# A nanobody against a bacterial calcium-binding protein

The target was a calcium-binding protein from Gammaproteobacteria, and the site was a mostly helical surface near its C-terminus.

Target sequence: NDTLRGGVYGDTYRFNLGDGHDVITDITNSNSTSYRDILQFGGTADFDEEDLWFSREGDDLQITIAGTNDQITVNDWYTSSNNQIEEISIGSSVLFNTKVEQLVSAMASYDVPNGEGNVIPQDVKEELQPVIANTWQAA

Starting nanobody: QVQLQESGGGLVQAGGSLRLSCAVSGITFSRLNLYWYRQAPGKQRELVAIILTGSFAAYADSAKGRFTISRDNTKNTVYLQMDNLKPEDTAVYYCNARLGKRAYWGQGTQVTVSS

Predicted starting complex, target first:
Amino acid sequence: NDTLRGGVYGDTYRFNLGDGHDVITDITNSNSTSYRDILQFGGTADFDEEDLWFSREGDDLQITIAGTNDQITVNDWYTSSNNQIEEISIGSSVLFNTKVEQLVSAMASYDVPNGEGNVIPQDVKEELQPVIANTWQAA
Amino acid sequence: QVQLQESGGGLVQAGGSLRLSCAVSGITFSRLNLYWYRQAPGKQRELVAIILTGSFAAYADSAKGRFTISRDNTKNTVYLQMDNLKPEDTAVYYCNARLGKRAYWGQGTQVTVSS
């Protein structure tokens, strides 16, 4: 359970199974592509982009690894685009900040699958798959 | 009270087109995520297409390239344009509207595609 603070330059934040609840704060974004912030999830054969759950909590973005207690919060995501992580990745898949809201909106119809054993039901996965397929891209 | 009314179904020859409409009342339409589902006889209901509040649209594999979902917030109506219809598209088509965890369903409209 760590607090990660951003600098003036682009940063790479890494988050893996077992990391608990981390918070990214004080992100300083430039409009220049030379200073991109990146959040990397350590993908394994056991989880991929279908296992990442996106939800809004107040002004913050939460990303939960479904069925675990592992969650990362990006403070103030919704107060300014300057507070957003430009690129989120897992394995060979990439999600840009401009596509995150589609996932948050679609996932808002369901309970956040946080906690050990609270996996995403198969029917929910199937209903979300078209949105996932049209938001995540190959790296 | 929230009401969803589908229309536009009917009998069509294979290769033909239909446009389904779903008029929504009793709720702020612009805040809704809107879905089309279908259910063929003896099969589970399946998702066809999604359109979110920001007009982002996504499609099940069976619908890609042939069906187009759209919304008109001034008419409180979501549409499904279905082109190049095939007999396997025969089903009752349902409109579904969601506002957070609240979900509302229409009663469905029959689409029958003859070979």

The structures and outcomes below were computed rather than measured, and remain plausible but untested predictions. Numbering is sequential along each chain, and residues belong to the nanobody unless marked as the target's. Each round modified the template, meaning the best design so far, initially the starting nanobody.

## CDR3 and the surrounding loops

Round 1 introduced L52N/Y59W/K101N. In CDR2, Leu52 had rested against target Gln102 and Tyr59 had grazed target Pro130. In CDR3, Lys101 had lain against target Ser109 and formed a salt bridge with target Asp111. Predicted binding was greatly reduced. The variant could not be placed reliably on the target, possibly because two packing side chains had become small and polar together.

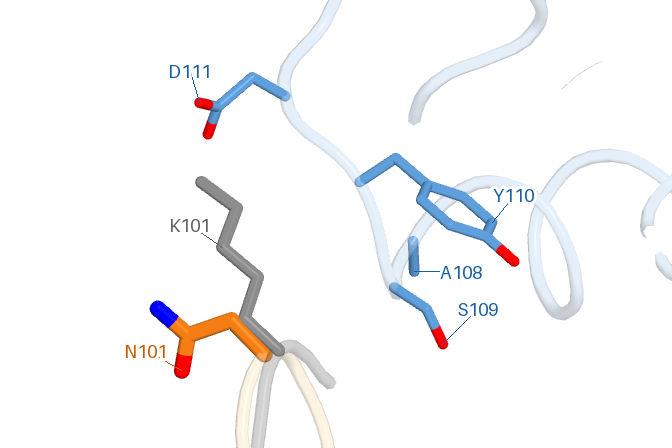
K101N is overlaid on the template's pose near target Ser109 and Asp111, with the old side chain gray, the new one orange and target residues blue. The close-ups each come from a single predicted structure, whose polar contacts are dashed; the text goes by what most predictions agree on, which may be fewer bonds.

Round 2 tested N33T/G100Q/K101P. Asn33 in CDR1 had hydrogen-bonded to target Ser105, the Gly100 backbone had done so to target Ser109, and Lys101 had paired with target Asp111. The variant underperformed badly in silico, with no dependable binding geometry. Losing a flexible glycine beside a new proline may have distorted CDR3, although Thr33 could also have contributed.

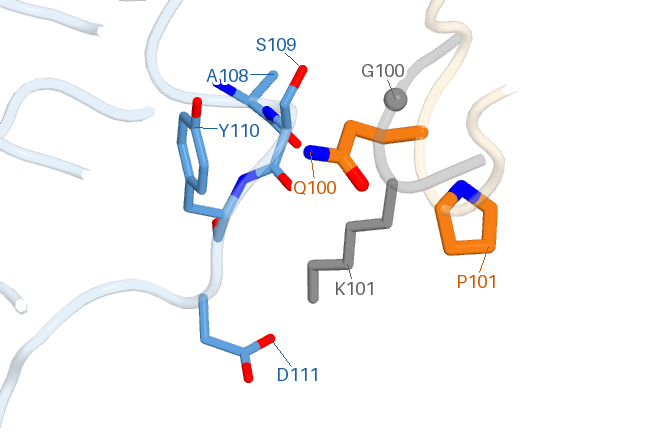
G100Q/K101P is overlaid on the template's pose beside target Ala108 through Asp111.

Round 3 combined R98I/G100A in CDR3. Arg98 had made a hydrogen bond to target Tyr110 and a salt bridge to target Glu127, while Gly100 had bonded to target Ser109. Predicted binding fell sharply, and no clear pose emerged. Isoleucine cannot supply either polar interaction, but its effect was not separable from that of Ala100.

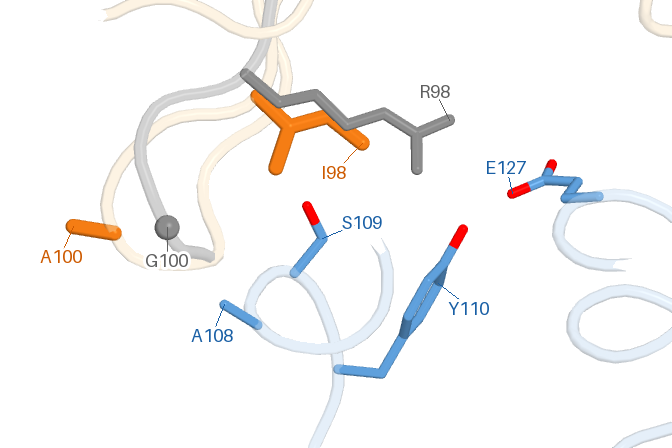
R98I/G100A is superimposed on the template's pose near target Ser109, Tyr110 and Glu127.

In round 4, R98N alone replaced the arginine linking target Tyr110 and Glu127. Predicted binding was again much reduced, leaving the placement uncertain. Asparagine can form hydrogen bonds, but probably lacked the reach and charge to join these partners.

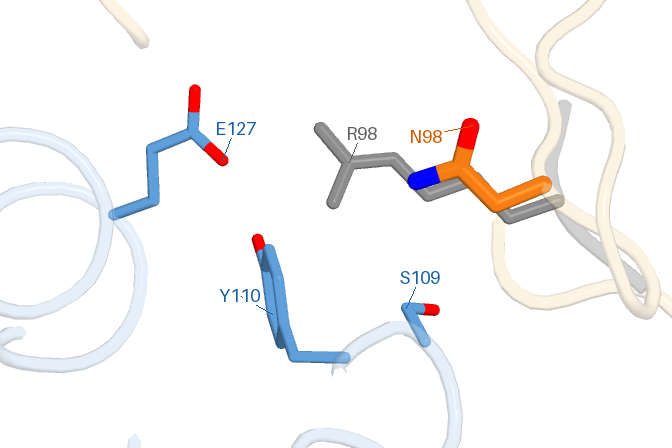
R98N is superimposed on the template's pose near target Tyr110 and Glu127.

Round 5 applied G100S/K101Q to the residues bonded to target Ser109 and Asp111. This pair underperformed in silico, and its contacts could not be assigned. Glutamine kept much of lysine's length without its charge, while serine may have restricted the loop backbone.

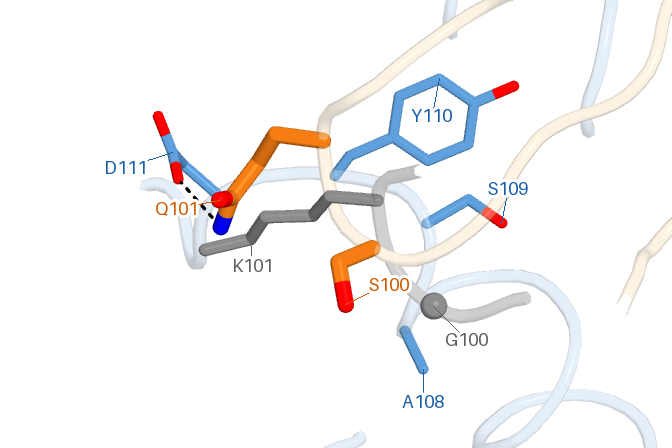
G100S/K101Q is shown beside target Ala108 through Asp111.

## The helical face and its adjoining loop

Round 6 made F56N/Y59V/R98K. Phe56 in CDR2 had nestled among target Gln102, Val131, Asn134 and Thr135. Tyr59 had brushed target Pro130, and Arg98 had engaged target Tyr110 and Glu127. A large reduction in predicted binding followed, without a settled pose. Either the lost aromatic surface or lysine's poorer hydrogen-bonding reach could have mattered, but neither was isolated.

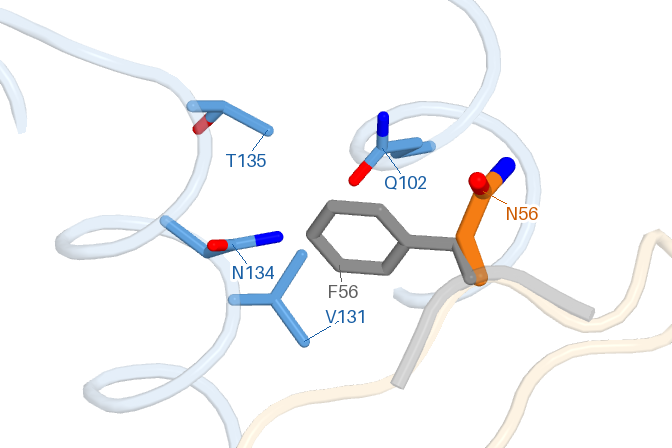
F56N is shown among target Gln102, Val131, Asn134 and Thr135.

Round 7 used L52A/Y59S, changing the leucine against target Gln102 and the tyrosine at the edge of target Pro130. The design underperformed by a wide margin in silico and had no reliable orientation. Shrinking both side chains may have removed packing surface or support for CDR2.

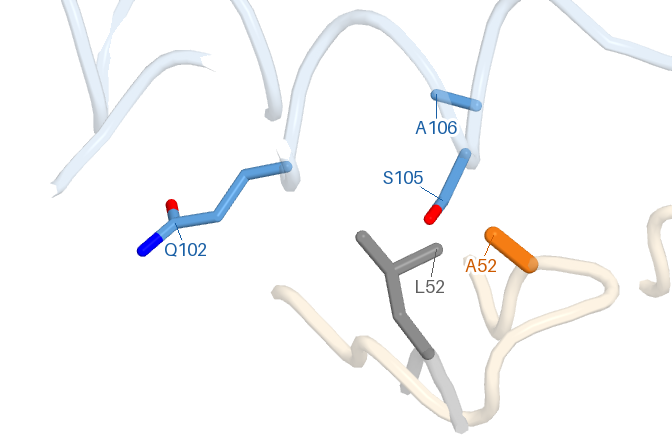
L52A is shown near target Gln102, Ser105 and Ala106.

Round 8 examined K101A alone, at the contact with target Ser109 and Asp111. Predicted binding dropped steeply, and the model found no convincing complex. Alanine removed both the charge and the long aliphatic stem, suggesting that a methyl group was too little to engage this target loop.

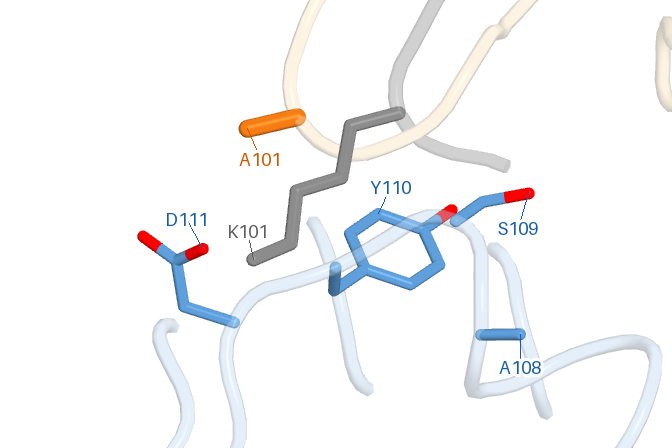
K101A is shown beside target Ala108 through Asp111.

## The rim and neighboring contacts

Round 9 introduced R31D/R102A, replacing arginines in CDR1 and CDR3 that had no persistent target contact. The variant outperformed the template in silico and took its place. Neither new residue made a lasting contact, so direct interactions did not explain the gain. A change in loop conformation was one possibility.

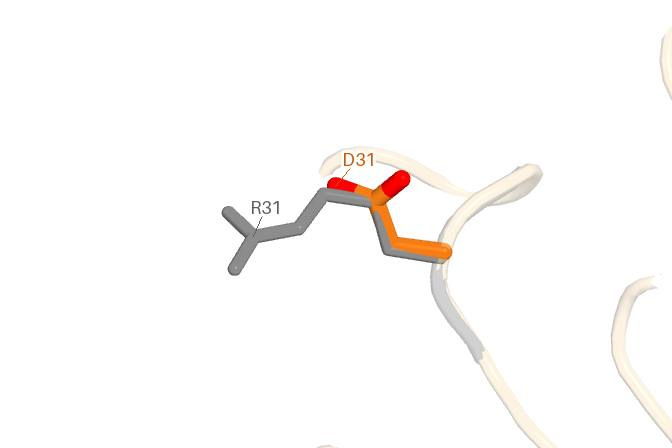
R31D is shown with no target residue close enough to draw.

Round 10 placed K101I on this new template, where the lysine still met target Ser109 and Asp111. Predicted binding was reduced, so the lysine stayed. Ile101 leaned on target Tyr110, and packing appeared between Leu52 and target Ala106, Ala58 and target Val131, and Arg98 and target Ser109. In this background, those contacts apparently did not repay the lost salt bridge.

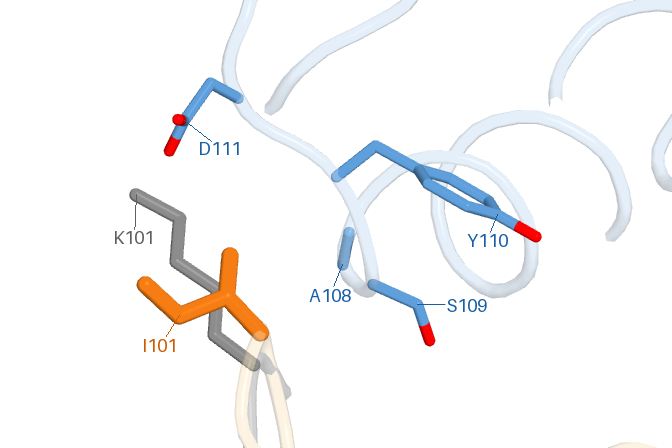
K101I is shown near target Ser109, Tyr110 and Asp111.

Round 11 tried I50L/L52R/R98A. Ile50 in CDR2 had skimmed target Glu127 and Val131, Leu52 had touched target Gln102, and Arg98 had bonded to target Tyr110 and Glu127. The result strongly underperformed in silico, with no trustworthy pose. Losing Arg98 was a plausible cause given round 4, though the CDR2 substitutions may have added to it.

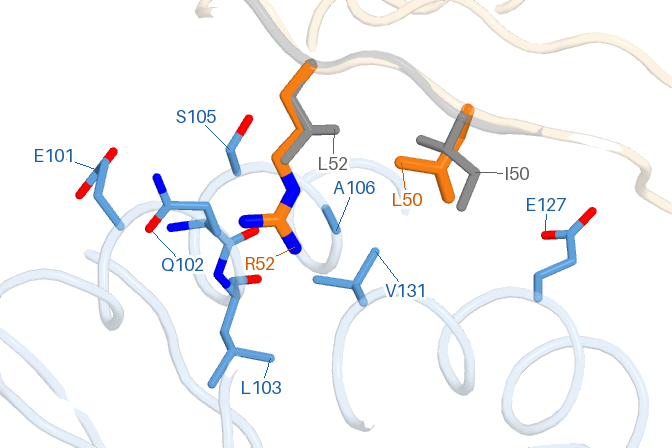
I50L/L52R is overlaid on the template's pose near target Gln102, Ala106, Glu127 and Val131.

## Around target Ser105 and Ser109

Round 12 made Y35F in CDR1, where the tyrosine had only light contact with target Ser109. Predicted binding improved, and Phe35 was carried forward. Its ring grazed target Ser109 and Tyr110. Asn33 gained a hydrogen bond to target Ser109, while Leu52 and Ala58 gained packing against target Ala106 and Val131, respectively. Leu47 lost its packing with target Pro130, and the hydrogen bonds from Arg98 to target Tyr110 and from Gly100 to target Ser109 disappeared. Removing the hydroxyl may have spared the cost of burying a polar group and let the interface resettle.

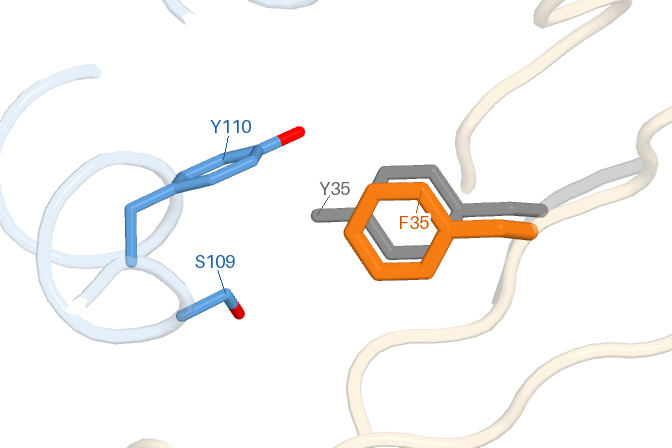
Y35F is shown beside target Ser109 and Tyr110.

Round 13 tested N33G at the residue now hydrogen-bonded to target Ser109 and to both the backbone and side chain of target Ser105. Predicted binding was severely reduced, and the pose became uncertain. The amide had probably anchored CDR1 to these serines, which glycine has no side chain to do.

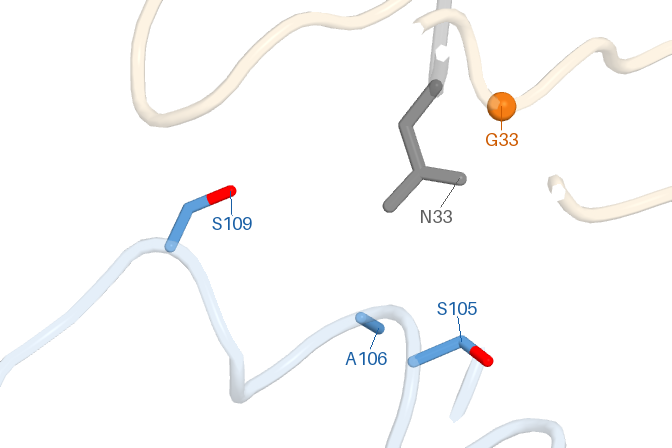
N33G is shown near target Ser105, Ala106 and Ser109.

Round 14 paired L52R/G100E. Leu52 had covered target Gln102 and Ala106, while Gly100 had lightly touched target Ala108 and Ser109. In silico, the pair fell far short of the template and gave no credible placement. Long, charged side chains may have fitted poorly against these small target residues, although neither substitution was tested alone.

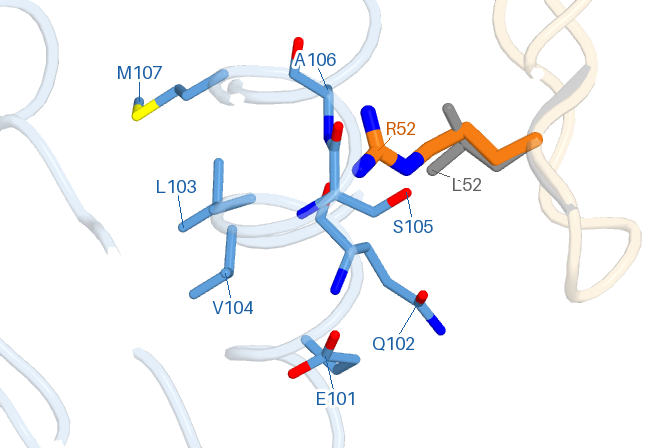
L52R is overlaid on the template's pose along target Glu101 through Met107.

## CDR3 at target Ser109 through Asp111

Round 15 made R98H. The arginine had hydrogen-bonded to the backbone of target Ser109, lain against target Ser109 and Tyr110, and kept its salt bridge to target Glu127. The variant underperformed heavily in silico, without a well-defined complex. Histidine, shorter and mostly neutral, probably could not span these partners.

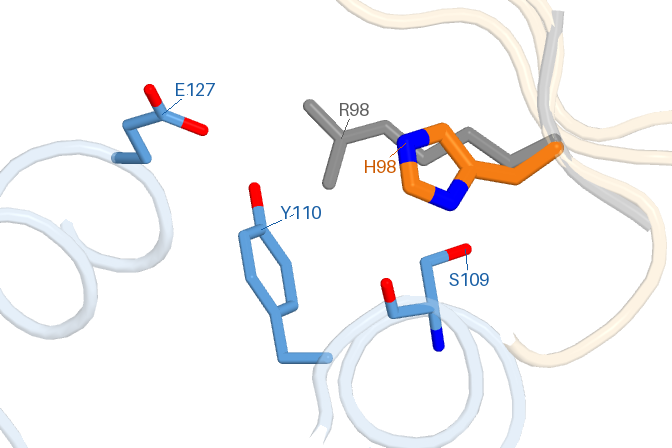
R98H is superimposed on the template's pose near target Ser109, Tyr110 and Glu127.

Round 16 combined D31L/K101I/A103S. Asp31 in CDR1 and Ala103 in CDR3 had no stable target contact, whereas Lys101 had rested on target Tyr110 and formed a salt bridge with target Asp111. Predicted binding improved, making this the template. Ile101 packed against both target residues without the salt bridge, and Leu31 and Ser103 made no steady contact. The contacts did not explain the gain. Since K101I alone had underperformed in round 10, its effect may have depended on Phe35 or been outweighed by the accompanying substitutions.

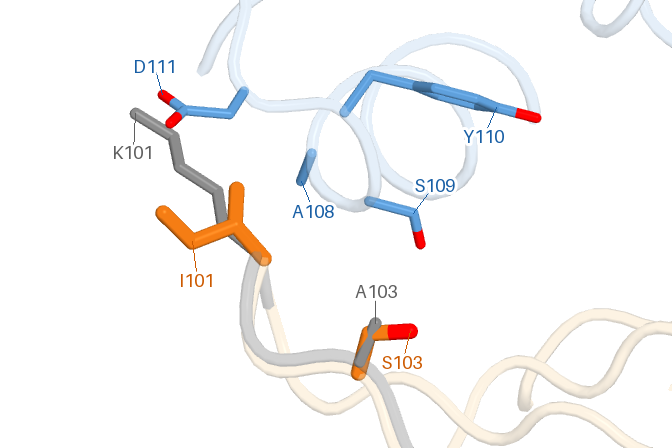
K101I/A103S is shown with target Ala108 through Asp111.

## The whole interface

The round 16 design was the best overall and far outperformed the starting nanobody in silico, with a confidently modelled interface. Relative to the start, it carried R31L/Y35F/K101I/R102A/A103S.

Final nanobody: QVQLQESGGGLVQAGGSLRLSCAVSGITFSLLNLFWYRQAPGKQRELVAIILTGSFAAYADSAKGRFTISRDNTKNTVYLQMDNLKPEDTAVYYCNARLGIASYWGQGTQVTVSS

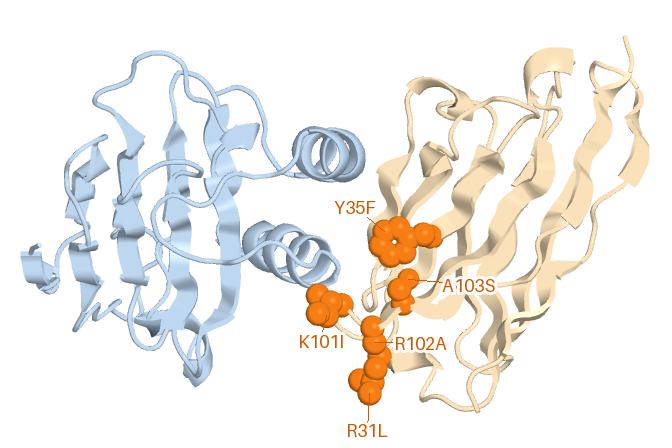
The final complex is shown with the target pale blue, the nanobody pale orange and side chains that differ from the start as orange spheres.

The predictions favored two polar anchors: an asparagine at position 33 bonding to target Ser105 and Ser109, and an arginine at 98 reaching target Glu127 and the backbone of target Ser109. Framework Tyr37 and Leu47 also engaged target Glu127 but were never varied.

Around these, the favored design used nonpolar packing, with Leu52 on target Gln102 and Ala106, and Phe56 and the untested Ala58 around target Val131. The evidence for Leu52 and Phe56 came only from combined substitutions. Phenylalanine was preferred to tyrosine at 35, and position 101 suited a substantial side chain against the target loop, either lysine or, in the final background, isoleucine.

The predictions argued against replacing Arg98 or stripping positions 33 and 101 down to tiny residues. Less directly, they discouraged small or polar residues at 52, a polar residue at 56, and replacement of Tyr59 or Gly100. Every improvement included a substitution at a position with little or no target contact, so the predictions favored keeping the anchors and adjusting their surroundings.